Interviewer: The target is a tyrosine specific protein phosphatases domain-containing protein from Hyphomicrobiales: MTTAPITPISRIEVPGAGTIGMMPCPGRSASILAEVSKLEELGVDVVVSLMQDQEFPDLSGFSEVLRSSEIEWIRLPIVPNSIPDAASDWNLVRSVLINRITNGKFVAIHCWGGLGRTGMIAADLLTAFSHEPSDAITLVRQVRPGTIESEAQERWISRTHSPR

The starting minibinder has 84 residues: MKLTEAQVEALTARFVLSYFNDPDIKHFVNIVNLRKFAKAALEGIYMGKEISVEDAAKRYLSDLLEEEREFIKESFREFVGEVQ

Co-folded model of the target and the binder:
């Protein structure tokens, strides 16, 4: 009898490159170890955590599991229901993630629910891969309904992208 | 020699990106904390602020294992040696 939940990961394949995934925080439905093991089986190369330290029920345990796994763990803390605080931090993280996706890596992004902050960051990454902001938002919401939870998050995705 | 704040910001970004994009490094550091560490350490070296590489590591990398901190400090010292 199969009672352990599977992390529901929504996937977008980037043509000629890697994959962007969106999911809720690992460890909500089963142990952190079990859910990270499932991500490894799925071929996830990178986990991006958008949660602040205090949002993790057990940050130390989460950290230990990721440290012992084959998965690269990258953090960009964002206040719940908000946008990134400092453009310089996202600019650095974005550059790293574009490098990973360009090299064919599977990048899985999460916050607590895997909807607001997660969808916003996934959509912004898609704008680096030939998607206009409105198209990126539409795609992310098609793949994972309920993503990008506020007008502020939508505006942020469009903040620097002008047609040329 | 002394550098401007803008030059230190540029070196900080260079270090962080070179660290995270090095395929031979297993990355387990919060990128924001790595940036804070590198900026503080470069401010000590190039802007005369009273903070050593050791002080910066204690302040911003305290959540890492000792071996992880030592590896980052060595990578940073190599980076600084190449810039000079």
């Amino acid at each position: 009898m199969t009672t352990a939940p599977i992390t529901p990961i929504s996937r977008i394949e980037v043509p000629g490159a890697g994959t962007i995934g969106m999911m809720p925080c690992p460890g909500r439905s089963a142990s952190i170890l079990a859910e990270v093991s499932k991500l490894e089986e799925l071929g996830v190369d990178v986990v991006v955590s958008l949660m602040q330290d205090q949002e993790f029920p057990d940050l130390s345990g989460f950290s230990e599991v990721l440290r012992s796994s084959e998965i690269e763990w990258i953090r960009l803390p964002i206040v719940p229901n908000s946008i990134p605080d400092a453009a310089s931090d996202w600019n650095l993280v974005r550059s790293v993630l574009i490098n990973r996706i360009t090299n064919g890596k599977f990048v899985a992004i999460h916050c607590w629910g895997g909807l607001g902050r997660t969808g916003m960051i996934a959509a912004d990454l898609l704008t680096a891969f030939s998607h206009e902001p409105s198209d990126a938002i539409t795609l992310v919401r098609q793949v994972r309904p309920g993503t990008i939870e506020s007008e502020a998050q939508e505006r942020w995705i469009s903040r620097t992208h002008s047609p040329r | 020699m002394k550098l401007t704040e803008a030059q230190v910001e540029a070196l900080t970004a260079r270090f962080v990106l070179s660290y995270f994009n090095d395929p031979d490094i297993k990355h387990f550091v919060n990128i924001v904390n790595l940036r804070k560490f590198a900026k503080a350490a470069l401010e000590g070296i190039y802007m005369g602020k009273e903070i050593s590489v050791e002080d910066a590591a204690k302040r911003y990398l305290s959540d890492l294992l000792e071996e992880e901190r030592e590896f980052i400090k060595e990578s940073f010292r190599e980076f600084v040696g190449e810039v000079q």

Where do they meet?

Designer: The binder's first two helices cover target L92, V93 and V96, flanked by D89 and R100. A binder loop and strand lie against target R67, E72 and W73. All structures and effects on binding here come from computation, not experiment.

Interviewer: What does L17I/R35K do to the binder?

Designer: It is computed to be unfavorable. Both positions still touch target L92, and lysine keeps the salt bridge to target D89, so the contacts don't explain the decline.

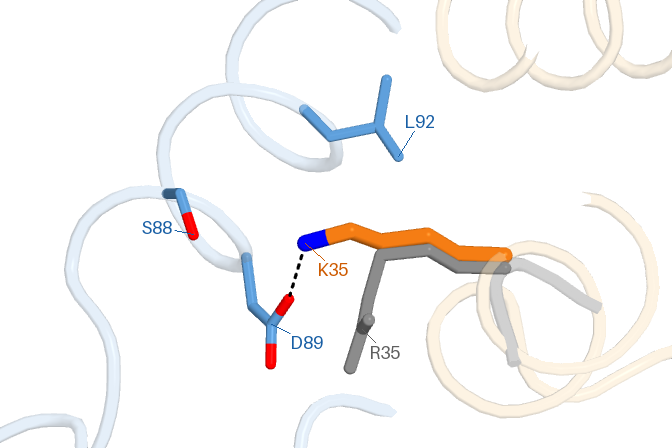
R35K beside target S88, D89 and L92, with the old side chain gray, the new orange and target residues blue. Each close-up shows one of several predicted models, with close polar atoms joined by dashes; the description keeps to bonds found in a majority of the models.

Interviewer: And F20L/L65T?

Designer: That is computed to be strongly favorable, and becomes the working design. In the first helix, leucine keeps phenylalanine's contacts with target V96 and R100, while loop residue 65 still touches target R67. Binder K26 and H27 gain hydrogen bonds, so the smaller side chains may let their loop settle.

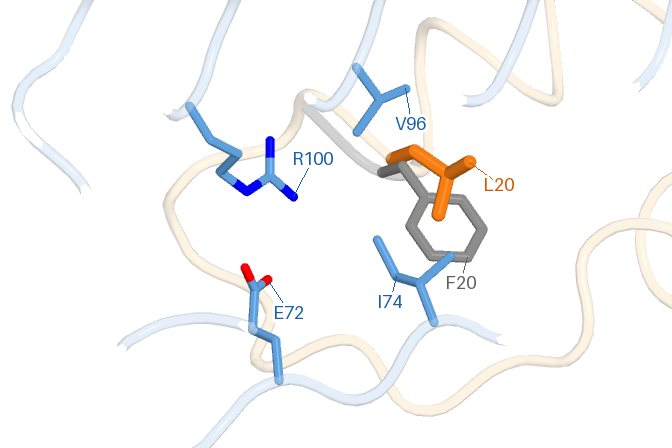
F20L with target E72, I74, V96 and R100.

Interviewer: What about L17I/R35A?

Designer: The pair is computed to be unfavorable. Isoleucine still meets target L92, but alanine cannot form the salt bridge to target D89. That loss may matter, though L17I could contribute.

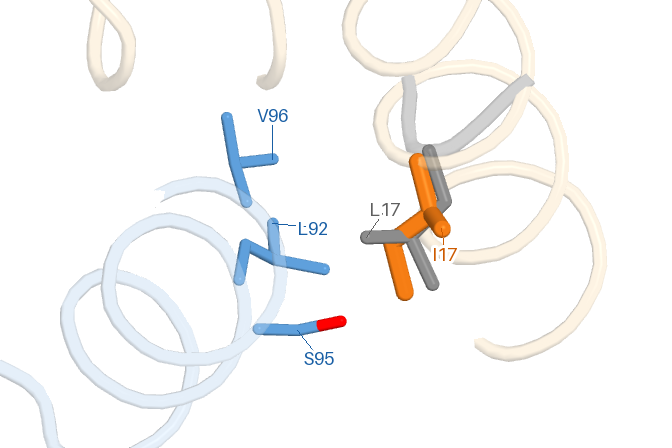
L17I with target L92, S95 and V96.

Interviewer: How does L20V/I25L fare?

Designer: It is computed to be strongly unfavorable. Valine still touches target V96, but binder residue 25 loses its marginal contact with target E72, and binder K26 and H27 lose contacts there too, suggesting a disturbed loop.

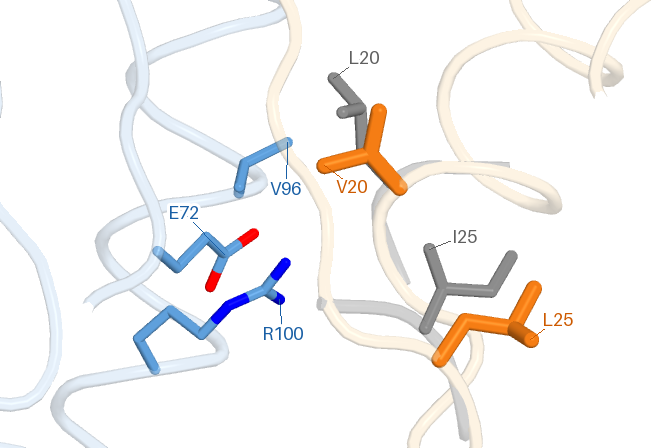
L20V/I25L with target E72, V96 and R100.

Interviewer: And K26H/I31D?

Designer: This mutant is computed to be strongly unfavorable, with no reliable placement. Binder K26 normally hydrogen-bonds to the backbone of target L66, R67 and S69, while binder I31 rests against target L76 and V93. Histidine may lack the reach, and burying aspartate is probably costly.

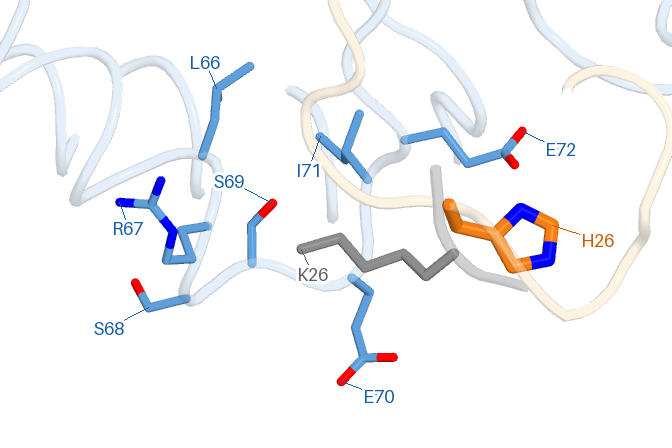
K26H laid onto the earlier pose, beside target L66 through E72.

Interviewer: What happens with K26L/T65R?

Designer: The effect is computed to be about neutral, so the working design stays. Leucine gives up lysine's hydrogen bonds but lies along target E70, I71 and E72, which may compensate. Arginine touches target R67 despite their like charges.

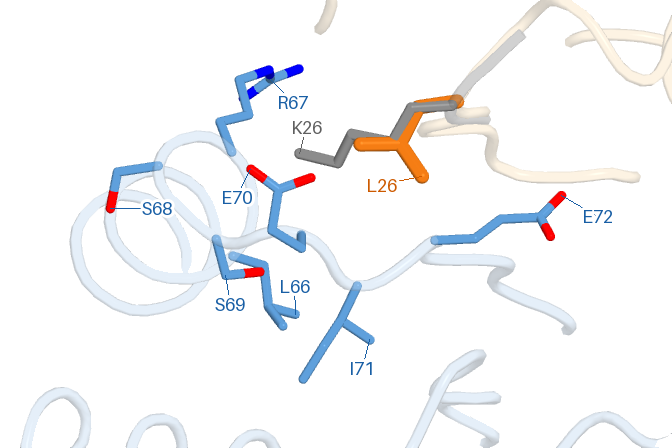
K26L with target L66 through E72.

Interviewer: And E9D/T65L?

Designer: It too is computed to be roughly neutral, and isn't kept. Neither acid at binder position 9 makes a lasting contact, and leucine meets target R67 as threonine does. This suggests the earlier gain owes more to F20L than to L65T.

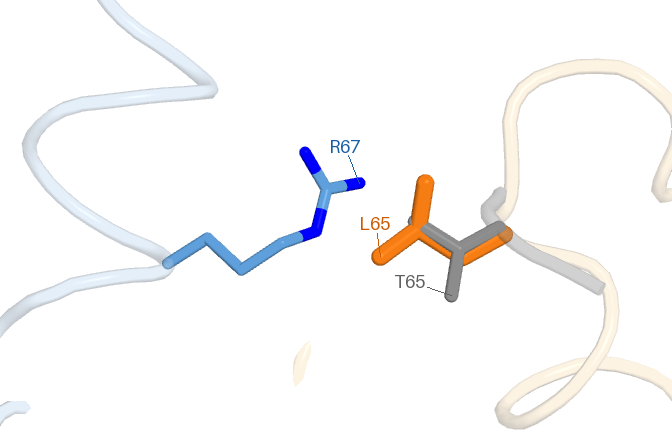
T65L with target R67.

Interviewer: What about T12V/L20F?

Designer: That is computed to be strongly unfavorable. Binder position 12 stays off the interface. Phenylalanine keeps leucine's contacts, but the backbone bond from binder H27 to target E72 disappears, again suggesting that leucine suits the neighboring loop.

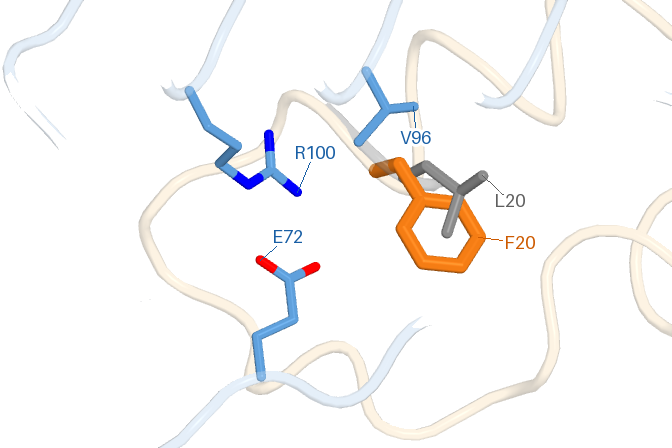
L20F with target E72, V96 and R100.

Interviewer: And L20T/I31F?

Designer: Together they are computed to be very unfavorable. Threonine retains contact with target V96, while phenylalanine leaves target L76 and adds I74, L92 and V96. More contact need not mean better fit: the ring may crowd the site, or threonine may be too polar.

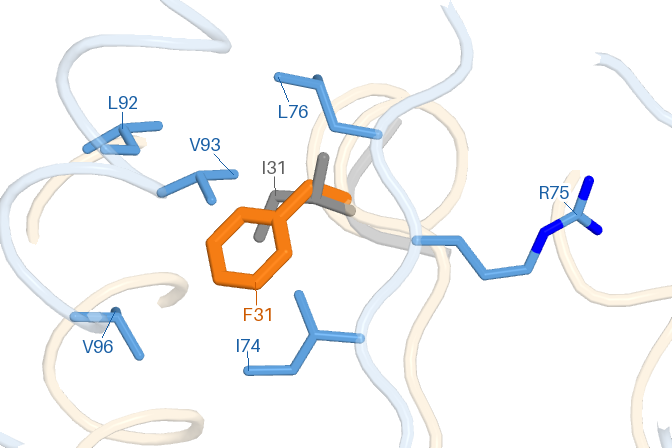
I31F with target I74, R75, L76, L92, V93 and V96.

Interviewer: What does L20D/E68W do?

Designer: It is computed to be strongly unfavorable, and the binder shifts. Aspartate trades packing against target V96 for a salt bridge to R100, while tryptophan in the fourth helix loses glutamate's bridge to target R67. The new charge pair apparently cannot cover those losses.

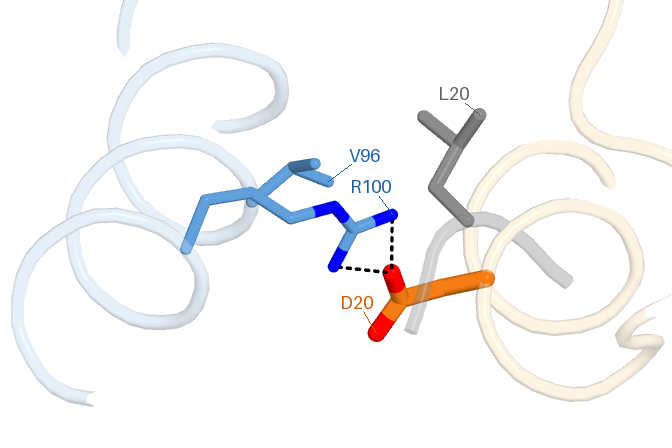
L20D with target V96 and R100.

Interviewer: And F28Q/I31V?

Designer: This pair is computed to be favorable, and joins the working design. On the binder strand, glutamine keeps phenylalanine's packing against target R67 and W73 and adds hydrogen bonds to the backbone of S63 and R67. Valine loses target L76 but keeps V93 and the backbone bond to R75. The new bonds plausibly help, though neither change is isolated.

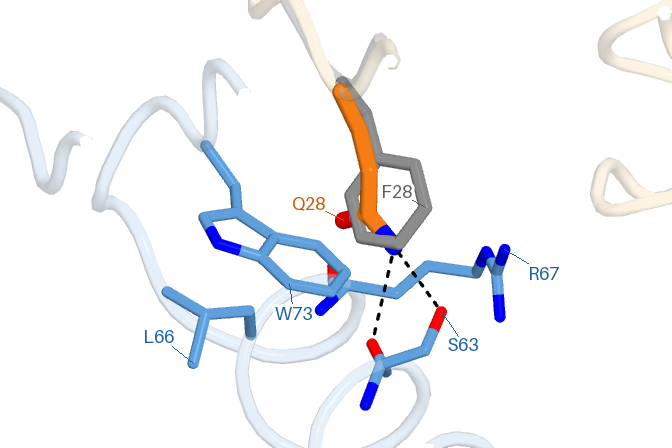
F28Q with target S63, L66, R67 and W73.

Interviewer: How about Q28R/V32N?

Designer: It is computed to be strongly unfavorable. Asparagine hydrogen-bonds to target D89, which valine only grazes, but arginine loses glutamine's bonds and its contact with target W73. Binder K26 loses bonds too. A long cation may fit poorly beside target R67.

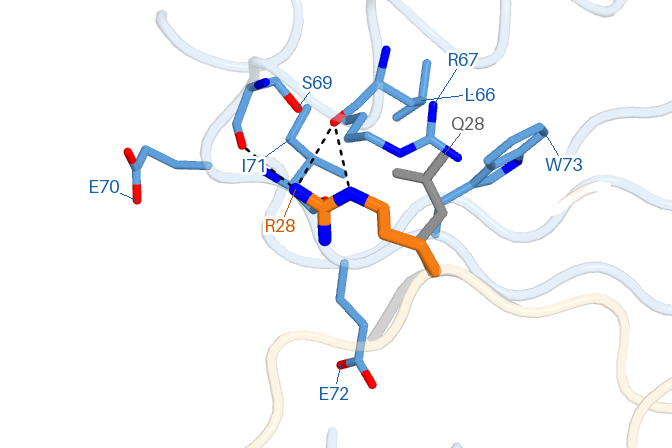
Q28R with target L66, R67 and S69 through W73.

Interviewer: And N21S/V31P?

Designer: That mutant is computed to be very unfavorable, and its placement is uncertain. Binder N21 only brushes the target, whereas V31 pairs with the backbone of target R75. Proline lacks an amide hydrogen, so it could break that pairing.

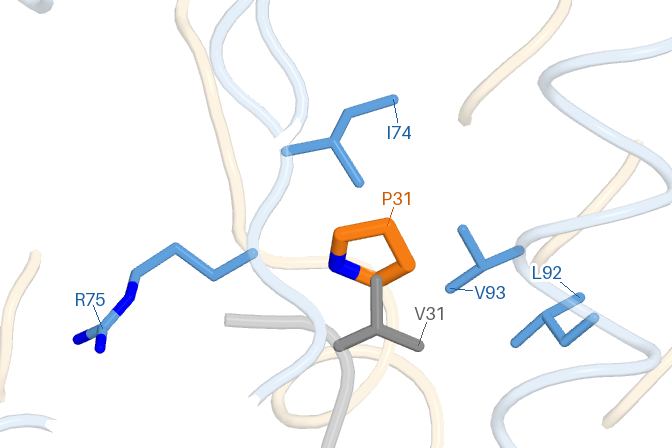
V31P with target I74, R75, L92 and V93.

Interviewer: What about L20V/H27Y?

Designer: The result is computed to be strongly unfavorable, with the binder displaced. Valine loses target V96, and tyrosine loses histidine's hydrogen bonds to target E72, W73 and R100. The larger ring may not fit that polar network.

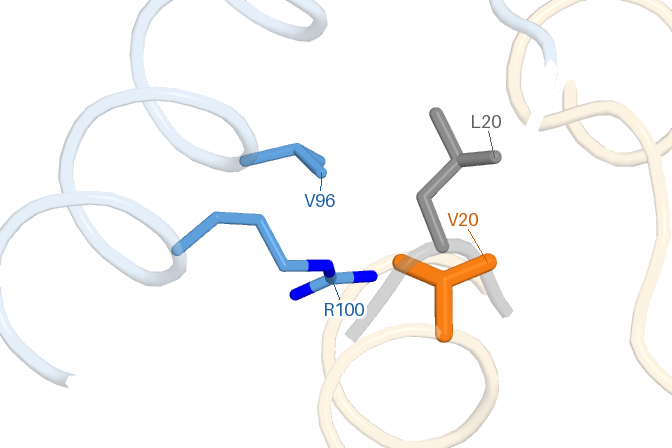
L20V with target V96 and R100.

Interviewer: And K26E/D63S?

Designer: These are computed to be strongly unfavorable, leaving no dependable pose. Binder D63 scarcely reaches target R67. At binder position 26, glutamate cannot donate lysine's hydrogen bonds and may be repelled by target E70 and E72.

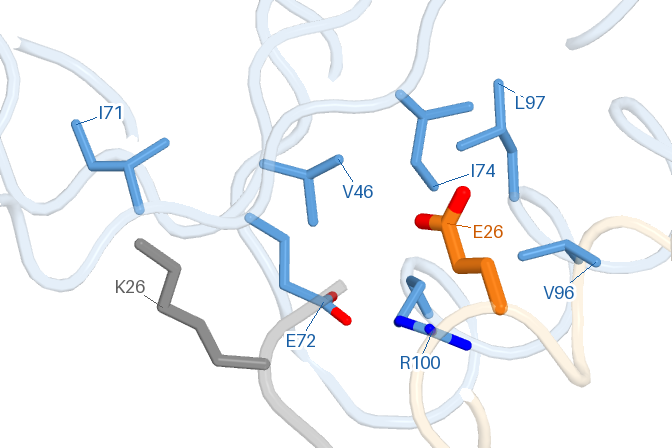
K26E laid onto the earlier pose, with target residues including I71, E72, I74 and R100.

Interviewer: How does Q28V/V29W fare?

Designer: It is computed to be very unfavorable. Tryptophan preserves valine's backbone pairing with target W73 and R75. At position 28, however, valine touches only target W73, and both it and binder K26 lack the earlier bonds to the target backbone, a likely cost.

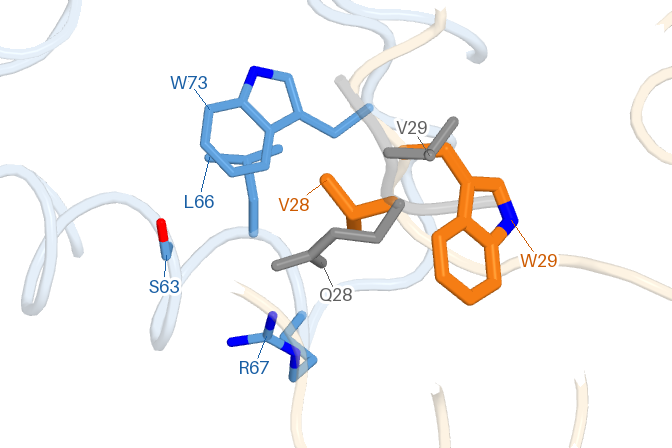
Q28V/V29W with target S63, L66, R67 and W73.

Interviewer: And A13W/Q28E?

Designer: That is computed to be strongly unfavorable. Tryptophan reaches target S88, N91 and L92, where alanine only grazes L92. Glutamate bonds to target S63 but loses glutamine's bonds to the target backbone, as binder K26 loses its own. Glutamine's donor group may be what is missing.

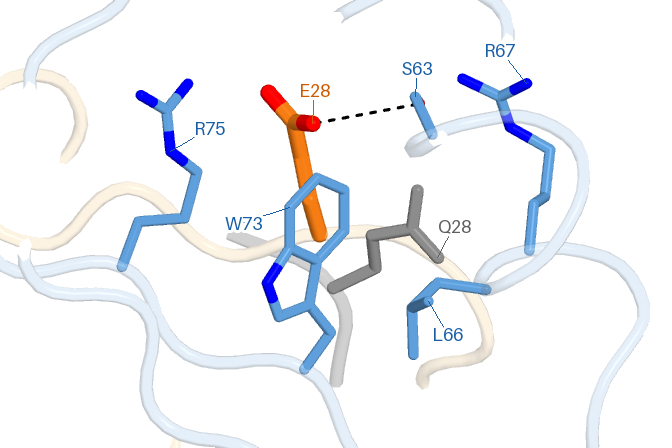
Q28E with target S63, L66, R67, W73 and R75.

Interviewer: Which design is best overall?

Designer: The one carrying F20L/F28Q/I31V/L65T, computed to be far more favorable than the start: MKLTEAQVEALTARFVLSYLNDPDIKHQVNVVNLRKFAKAALEGIYMGKEISVEDAAKRYLSDLTEEEREFIKESFREFVGEVQ

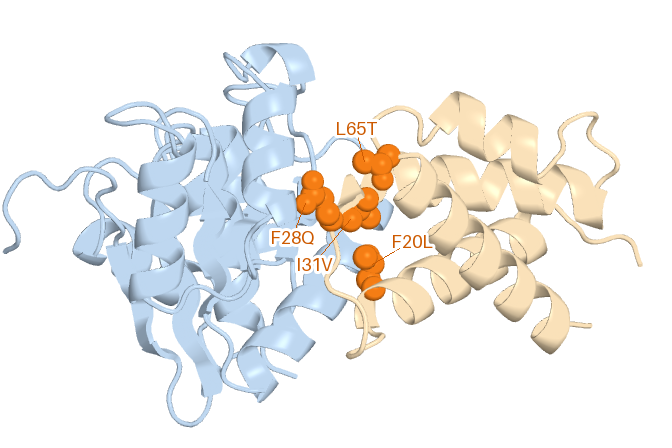
The final complex, target pale blue and binder pale orange, with side chains that differ from the start as orange spheres.

Interviewer: What does this target want from a binder?

Designer: The predictions favor backbone pairing from binder positions 27, 29 and 31 to target W73 and R75, supported by hydrogen-bonding side chains: histidine at 27, glutamine at 28 and lysine at 26, where leucine also seems tolerated. They favor moderate aliphatic groups on the hydrophobic patch, with binder V16 and L17 on target L92, binder L20 on V96 and binder V31 on V93. At the edges, binder R35 and E68 pair with target D89 and R67, while binder position 65 is permissive.

Because the changes come in pairs, individual blame is tentative. Still, the predictions argue against replacing binder L20, putting acids at 26 or 28, or placing proline, a charge or a large ring at 31. They also disfavor gaining peripheral contacts at the expense of the central hydrogen bonds.